The target is a YCII-related domain-containing protein from a Candidatus Bathyarchaeota archaeon.

Target sequence: MKFDEFTVSFLLARPDAPKLREAEGNRLQDAHLRYLSKLHDEGNLLAPGPVIGPRTHPLRGFCIFRVPPDEAKKLMEDDPMFKAGRHIHEHHPWMVPTGVISFPKSHLPVSTSEVSD

Starting nanobody, numbered sequentially along the chain: QVQLVESGGGSVQAGGSLRLSCAASGYTSSIFAMAWFRQAPGKGDERVAVIYRRSGGTNYADSVKGRFTISQDNAKNTVYLQMNSLKPEDTALYYCASLLKADLFGSDMNWGQGTQVTVSS

Here is the predicted structure of the unmutated complex.
Amino acid sequence: MKFDEFTVSFLLARPDAPKLREAEGNRLQDAHLRYLSKLHDEGNLLAPGPVIGPRTHPLRGFCIFRVPPDEAKKLMEDDPMFKAGRHIHEHHPWMVPTGVISFPKSHLPVSTSEVSD
Amino acid sequence: QVQLVESGGGSVQAGGSLRLSCAASGYTSSIFAMAWFRQAPGKGDERVAVIYRRSGGTNYADSVKGRFTISQDNAKNTVYLQMNSLKPEDTALYYCASLLKADLFGSDMNWGQGTQVTVSS
Repeated sequence: MKFDEFTVSFLLARPDAPKLREAEGNRLQDAHLRYLSKLHDEGNLLAPGPVIGPRTHPLRGFCIFRVPPDEAKKLMEDDPMFKAGRHIHEHHPWMVPTGVISFPKSHLPVSTSEVSD
Repeated sequence: QVQLVESGGGSVQAGGSLRLSCAASGYTSSIFAMAWFRQAPGKGDERVAVIYRRSGGTNYADSVKGRFTISQDNAKNTVYLQMNSLKPEDTALYYCASLLKADLFGSDMNWGQGTQVTVSS
């Protein structure tokens, strides 16, 4: 049986994340969305997504990357949200039987204004 | 950002009913889903119910199916949890959560502080 190779990346809340003013938080979120959209357009980021989880667990979302874990780590270190100290990331190889999943390209939002409508 | 305020908790005898409310304010137009969680003493948090804002689709924990109903009033930016046939095992702090469409990597989720539900035998 053949397997496709991806990276799964978990985005975890930092316990020491700085509190931000509303306007700075919104600006940071806009920059974050633009960065993810760029990674998706380049074919590096296949699928991002938030997770609905309990407040006692740090998991906030995960991503599927085309590239190996070390490259995914380098890409995500340039994420404005990471650089602002909001997240911890974990990157792991993820093996899926060939043909079980596909990742068509799509439009990702580039601002909080785009998703607020 | 979104702020969430729960209400409607209290004490009730087994077999009784309560209706919880979670009012959302702020940038509520970007909400993708709302959920209720509960935290009981000595147990981990449990996701009780989820409602997806646009489709109205719902999902329930097995422990509450048939007894609890999540619903929404989008004009008031409020979700409700109707809790019927309450059991002592339902005693917990109930809190709501919102997931925004903009939170593609799980930015800070919004949770309320919770409302206590106590069910006596």

All structures and binding effects here are computed, not measured, and may be mistaken.

We begin with A102R/F105Y/S107G in the nanobody's CDR3, which ranks higher than the start and becomes the baseline. The starting nanobody cannot be placed reliably on the target, but this one can. Arg102 hydrogen-bonds to the target's Asn26 and, through a backbone contact, to Gln29. Tyr105 settles against the target's Leu11, His32, Leu36, Cys63 and Met76, a largely nonpolar patch suited to an aromatic ring, while Gly107 only grazes its Arg60. The three mutations arrive together, so they share the credit.

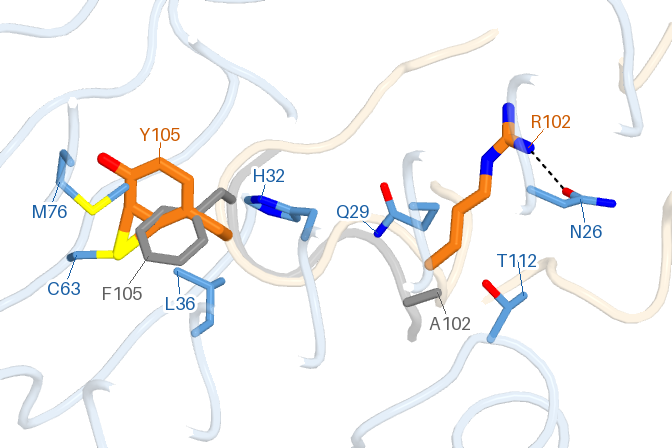
F105Y and A102R near the target's Asn26, Gln29, His32 and Leu36, with old side chains gray, new ones orange and target residues blue. The close-ups each come from a single predicted structure, whose polar contacts are dashed; the description keeps to bonds found in a majority of the models.

Y27H, in CDR1, is predicted to be harmless, ranking about level with the baseline, which stays. Tyr27 rests on the target's Glu22, and the smaller histidine hardly reaches it. That contact seems to count for little.

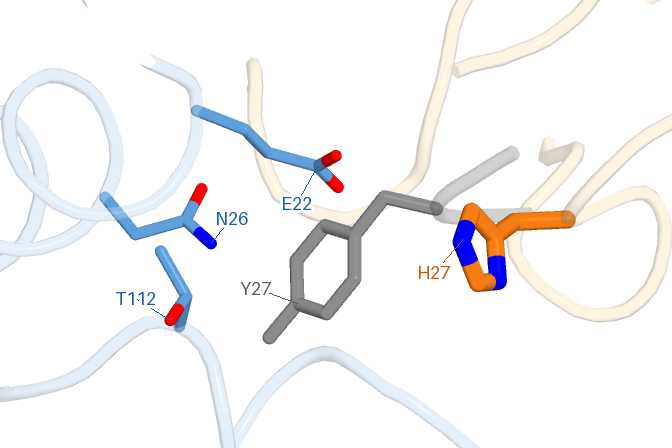
Y27H with the target's Glu22, Asn26 and Thr112.

Back in CDR3, D103F is predicted to stabilize the complex, and we carry it forward. Asp103 only brushes the target's Gln29 and Pro50. Phenylalanine lies against the target's Gly25, Leu28, Gln29, Met81 and Arg86 and makes a backbone hydrogen bond with Gln29. Covering this surface with a nonpolar ring apparently outweighs two losses: the binder's Arg102 gives up its bond to Asn26, and its Asp108 a salt bridge to Arg86.

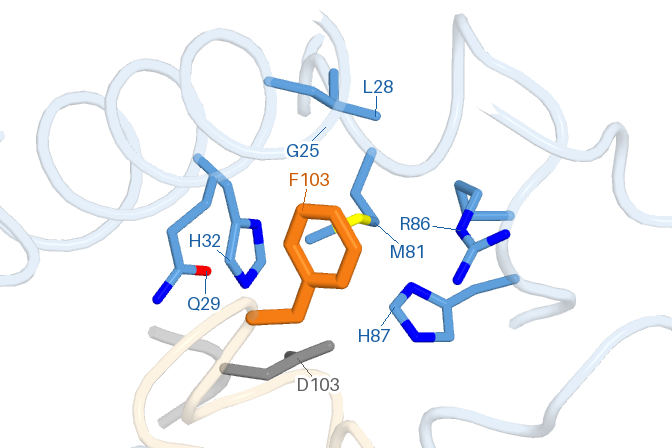
D103F among the target's Gly25, Leu28, Gln29, Met81 and Arg86.

With F103N, predicted affinity is lower, so phenylalanine stays. The small, polar asparagine keeps only a faint contact with the target's Gln29. The salt bridge from the binder's Asp108 to the target's Arg86 returns, but evidently does not make up for the missing ring.

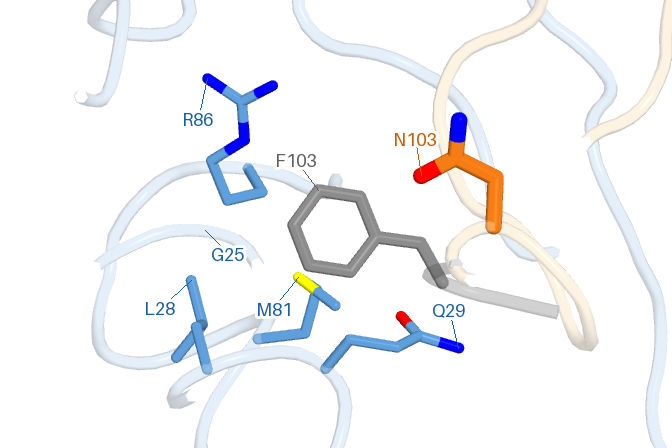
F103N with the target's Gly25, Leu28, Gln29, Met81 and Arg86.

Y105F removes just a hydroxyl group, and it comes out behind in the prediction. Tyr105 now contacts the target's His32, Leu33, Leu36 and Pro48, of which phenylalanine keeps only Leu36. The binder's Phe103 also slips off the target's Gly25 and Leu28. Perhaps the hydroxyl helps seat the loop, although no hydrogen bond from it is evident.

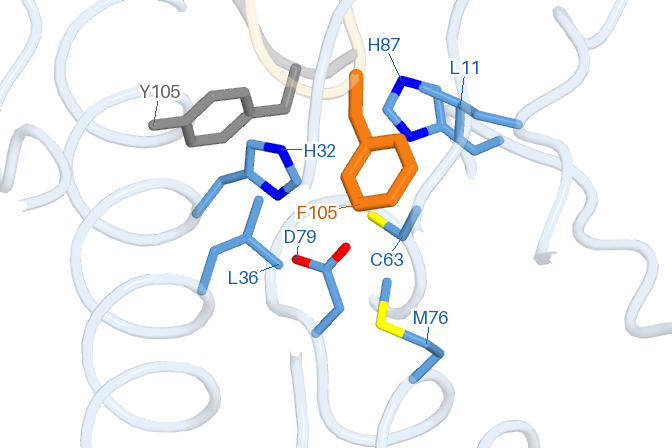
Y105F near the target's Leu11, His32, Leu36 and Met76.

The next design, F32L/R54K/K101P/G106S, spans all three CDRs and is predicted to be helpful, so it becomes the baseline. In CDR1, Leu32 keeps the target's Val115 but lets go of Ser116 and Asp117, which phenylalanine also reached. In CDR2, Lys54 hydrogen-bonds to the backbone of the target's Asp117, a residue the arginine also engaged.

Pro101 retains the lysine's backbone hydrogen bond with the target's Gln29 and extends its packing from Val115 to Ser116. Ser106, like the glycine before it, has a backbone bond with the target's His87. Proline may stiffen CDR3 in a useful shape, but this design cannot separate the contributions.

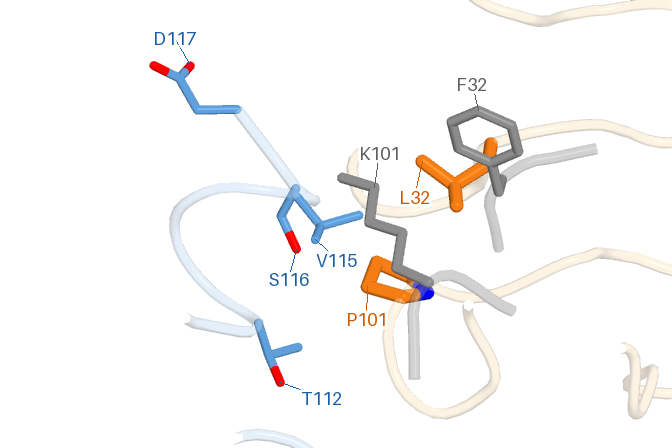
K101P and F32L beside the target's Thr112, Val115, Ser116 and Asp117.

S30G/P101R/Y105F/S106E ranks far lower and is set aside. Gly30 loses a marginal contact with the target's Ser116. Arg101 gains a salt bridge to the target's Asp117 but lacks proline's bond with Gln29. Phe105 leaves the target's Leu33, Leu36, Pro48 and Gly49 for Leu11, and Glu106 trades His87 for Met81. The loop seems to sit differently, and an attractive new charge pair does not rescue it.

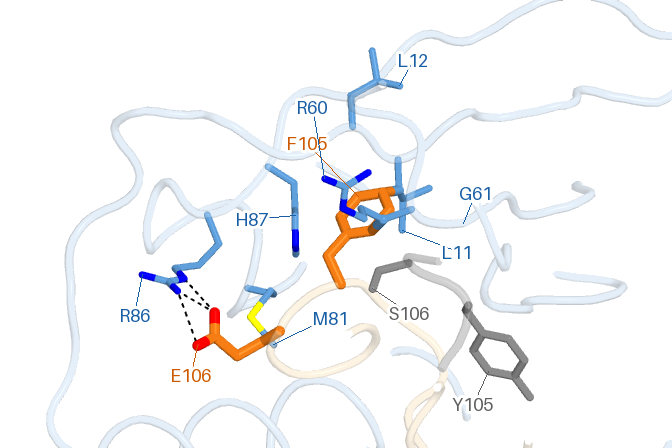
Y105F and S106E near the target's Leu11, Met81 and His87, with the old binder overlaid on the new pose.

P101A/Y105F/G107S is predicted to destabilize the complex substantially. Ser107 adds hydrogen bonds to the backbone of the target's Val51 and Arg60, which glycine only skims, and Phe105 still finds the target's Leu33, Leu36 and Pro48. Ala101, however, holds only the target's Val115, without proline's contacts to Gln29 and Ser116. The extra bonds are not enough, and we cannot assign the drop to any single mutation.

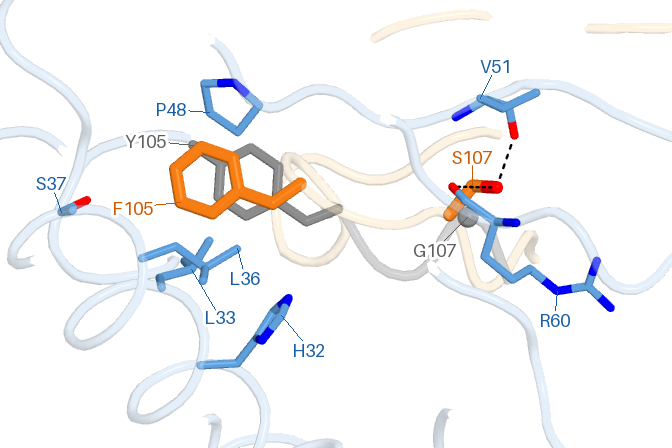
Y105F and G107S with the target's Leu33, Leu36, Pro48, Val51 and Arg60.

Y105F alone, on this same baseline, is predicted to be very harmful. Yet phenylalanine keeps the tyrosine's contacts with the target's Leu33, Leu36, Pro48 and Gly49, and adds Pro50, Pro109 and a backbone bond with His32. The binder's Arg102 does lose touch with the target's Gly25, but the contacts do not explain so large a fall. This mutation could by itself account for much of the drop in the previous two designs.

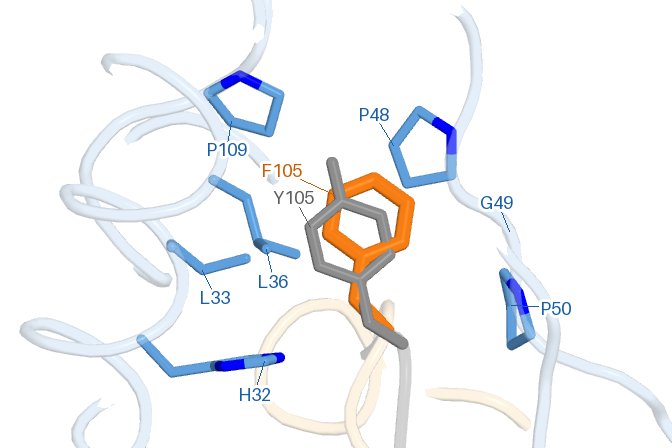
Y105F against the target's His32, Leu33, Leu36, Pro48, Gly49, Pro50 and Pro109.

Predicted affinity is also much lower with P101Q. Glutamine packs against the target's Val115 and hydrogen-bonds to its backbone, but loses Gln29 and Ser116. The binder's Leu32 and Lys54 also come away from the target's Val115 and Asp117, respectively. With proline's replacement now isolated, we can infer that its compact, rigid ring helps arrange the surrounding contacts better than a flexible polar side chain does.

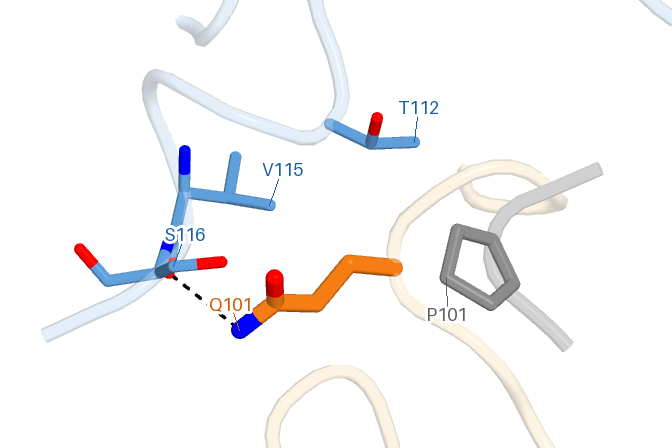
P101Q beside the target's Thr112, Val115 and Ser116.

F103L comes out far behind in the prediction. In this baseline, Phe103 has only a light contact with the target's Gln29, and leucine actually packs against it more closely, so the local contacts offer no explanation. Farther away, the binder's Gln1 and Asp45 lose hydrogen bonds to the target's Glu22 and Arg55. Being nonpolar is apparently not enough at position 103, where the ring's size or shape may matter.

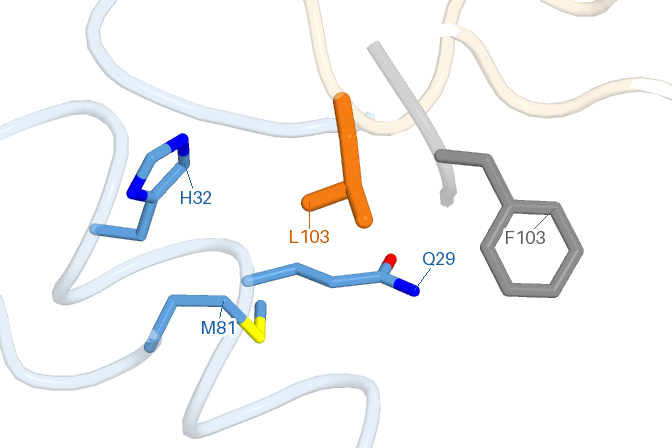
F103L near the target's Gln29, His32 and Met81.

L104F/S106N/G107K/D108L ranks much lower than the baseline. Leu104 fits against the target's Pro50 and Val115 and has a backbone bond with Gln29, whereas the bulkier phenylalanine finds no lasting partner. Nor does Lys107. Asn106 moves from the target's His87 toward Lys19, Leu20 and Arg86, and Leu108 touches Gln29 but cannot form aspartate's salt bridge with Arg86. Together, these changes appear to pull CDR3 out of place.

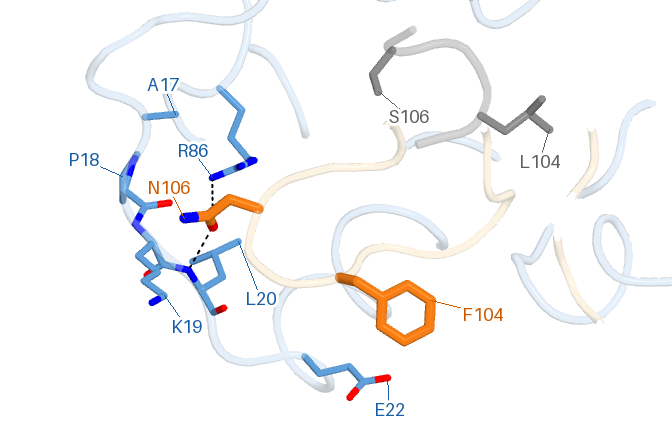
L104F and S106N near the target's Lys19, Leu20 and Arg86, with the old binder superimposed on the new pose.

A33V, in CDR1, is predicted to be helpful and gives us a new baseline. Alanine scarcely reaches the target's Ile52, while valine's extra methyl groups pack against it, plausibly filling a small hydrophobic gap. The binder's Leu99 and Trp111 also gain contacts with the target's Pro50 and Pro54, respectively. The binder's Gln1 lets go of the target's Glu22, again suggesting that this spot is dispensable.

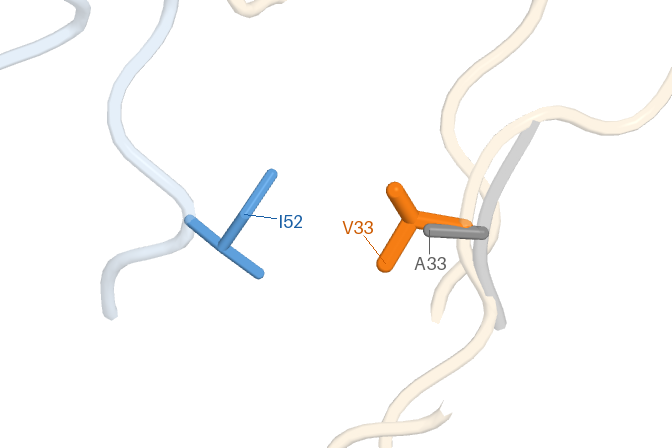
A33V beside the target's Ile52.

For P101L/S106G/G107P/D108A, predicted affinity is far lower, and the nanobody no longer has a reliable placement. The design removes Pro101 from the target's Val115 and Ser116, and takes away Asp108's salt bridge to the target's Arg86. It also changes backbone freedom at binder positions 106 and 107. Any of these could matter, and we have no trustworthy new contacts to tell them apart.

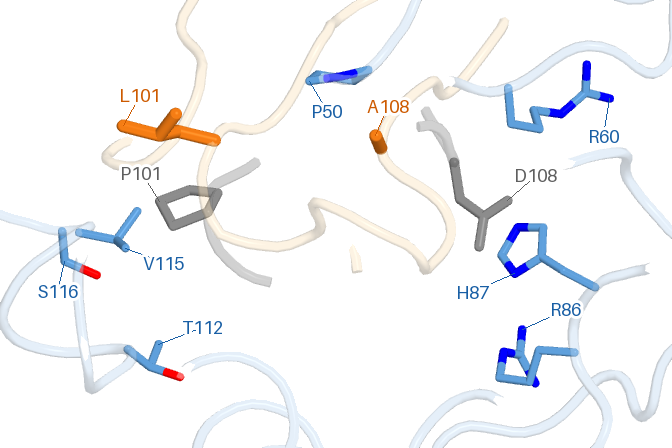
P101L and D108A with the target's Arg86, Val115 and Ser116.

G57S, in CDR2, is predicted to be neutral, and the baseline stands. Neither glycine nor serine makes a persistent contact with the target, which fits the lack of effect.

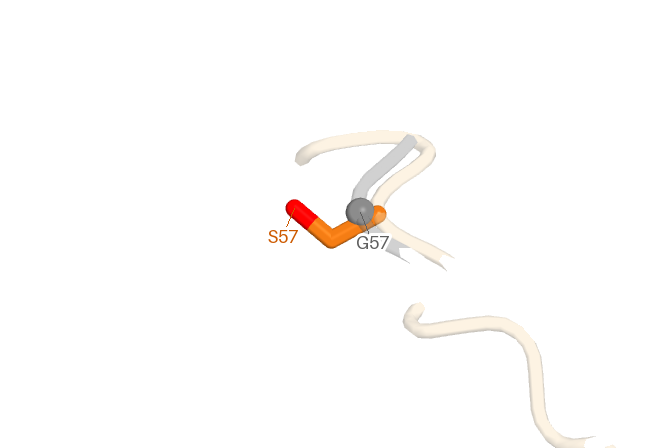
G57S, with no target residue close enough to be drawn.

P101A/R102A/Y105F/S106G is predicted to be strongly destabilizing. Ala101 retains only the target's Val115, and Ala102 touches Gln29 but loses arginine's hydrogen bond to Asn26. The pose shifts, carrying Phe105 away from the target's Leu33, Pro48 and Gly49 toward Leu11, Phe62, Cys63 and Met76. Gly106 makes backbone bonds with the target's Arg60 and His87, but the binder's Leu104 leaves Pro50 and Val115. The new contacts seem a poor exchange for the old arrangement.

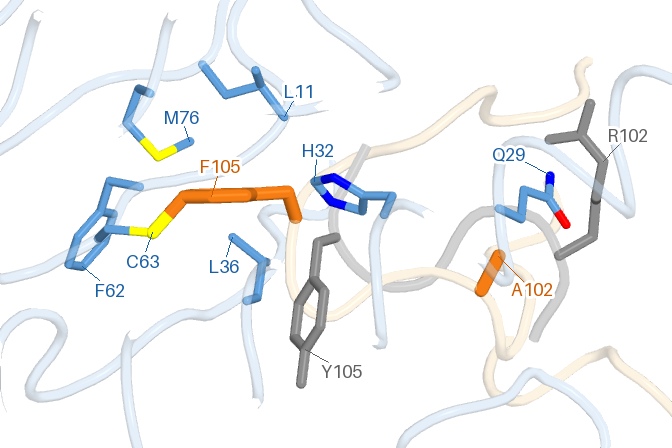
Y105F and R102A with the target's Leu11, Gln29, His32, Leu36, Phe62, Cys63 and Met76.

Y105F, now with Val33 in place, ranks lower than the baseline. The ring keeps the target's His32, Leu33, Leu36 and Pro48 and swaps Gly49 for Pro109, while the binder's Pro101 loses its bond with the target's Gln29. The preference for tyrosine thus holds across different baselines, although the contacts leave its cause unclear.

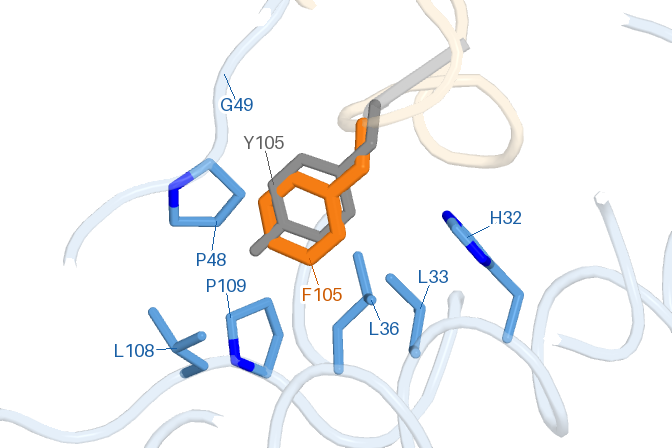
Y105F against the target's His32, Leu33, Leu36, Pro48, Gly49 and Pro109.

F103Y/Y105T/S106G/G107V is predicted to be very harmful, and no dependable pose emerges. Threonine is probably too small to cover the target surface that Tyr105 spans, from His32 to Pro48, and valine restricts the backbone where Gly107 left it free. With binder positions 103 and 106 changing too, these remain possible explanations only.

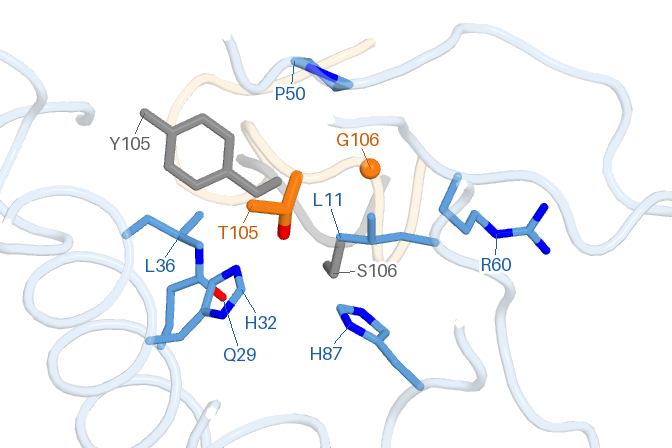
Y105T and S106G near the target's Leu11, His32, Leu36, Arg60 and His87.

The best design overall is therefore the baseline established by A33V, carrying F32L/A33V/R54K/K101P/A102R/D103F/F105Y/G106S/S107G. It ranks far higher than the start, and its interface is predicted with confidence.

Its sequence: QVQLVESGGGSVQAGGSLRLSCAASGYTSSILVMAWFRQAPGKGDERVAVIYRKSGGTNYADSVKGRFTISQDNAKNTVYLQMNSLKPEDTALYYCASLLPRFLYSGDMNWGQGTQVTVSS

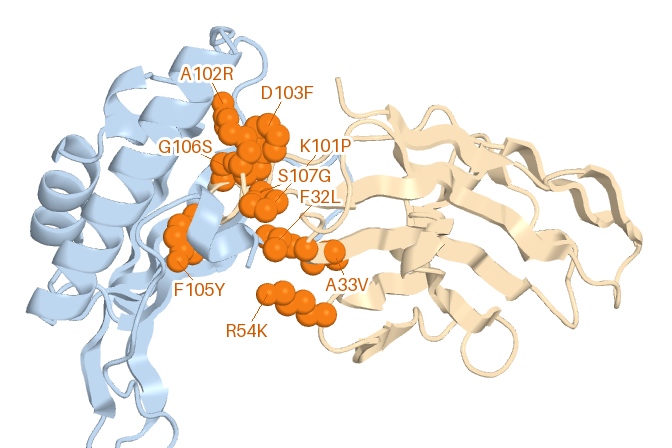
The whole final complex, with the target pale blue, the binder pale orange and side chains that differ from the start as orange spheres.

So what does this target want from a binder? The predictions favor an interface centered on CDR3. They prefer tyrosine at position 105, against the target's His32, Leu33, Leu36, Pro48 and Gly49, and proline at 101, against its Val115 and Ser116. At 103, phenylalanine ranks above aspartate, asparagine and leucine, despite its sparse contacts in the final model. Arg102 hydrogen-bonds to the target's Asn26, Leu104 spans its Pro50 and Val115, and Asp108 pairs with its Arg86, though none of these three was tested alone.

Around that core, the predictions favor nonpolar cover for the target's stretch from Pro50 to Pro54. Valine at position 33 meets its Ile52, supported by the binder's Leu99 and Met109 and by Phe37 and Trp111 in the framework. The binder's Asp45, Arg47 and Lys54 add hydrogen bonds, while the mutations tried at 27 and 57 make little difference.

The predictions argue against removing the hydroxyl of Tyr105, replacing Pro101 or shrinking Phe103. They also caution against judging a mutation by its new contacts alone, since an added hydrogen bond or salt bridge repeatedly accompanies a lower predicted affinity.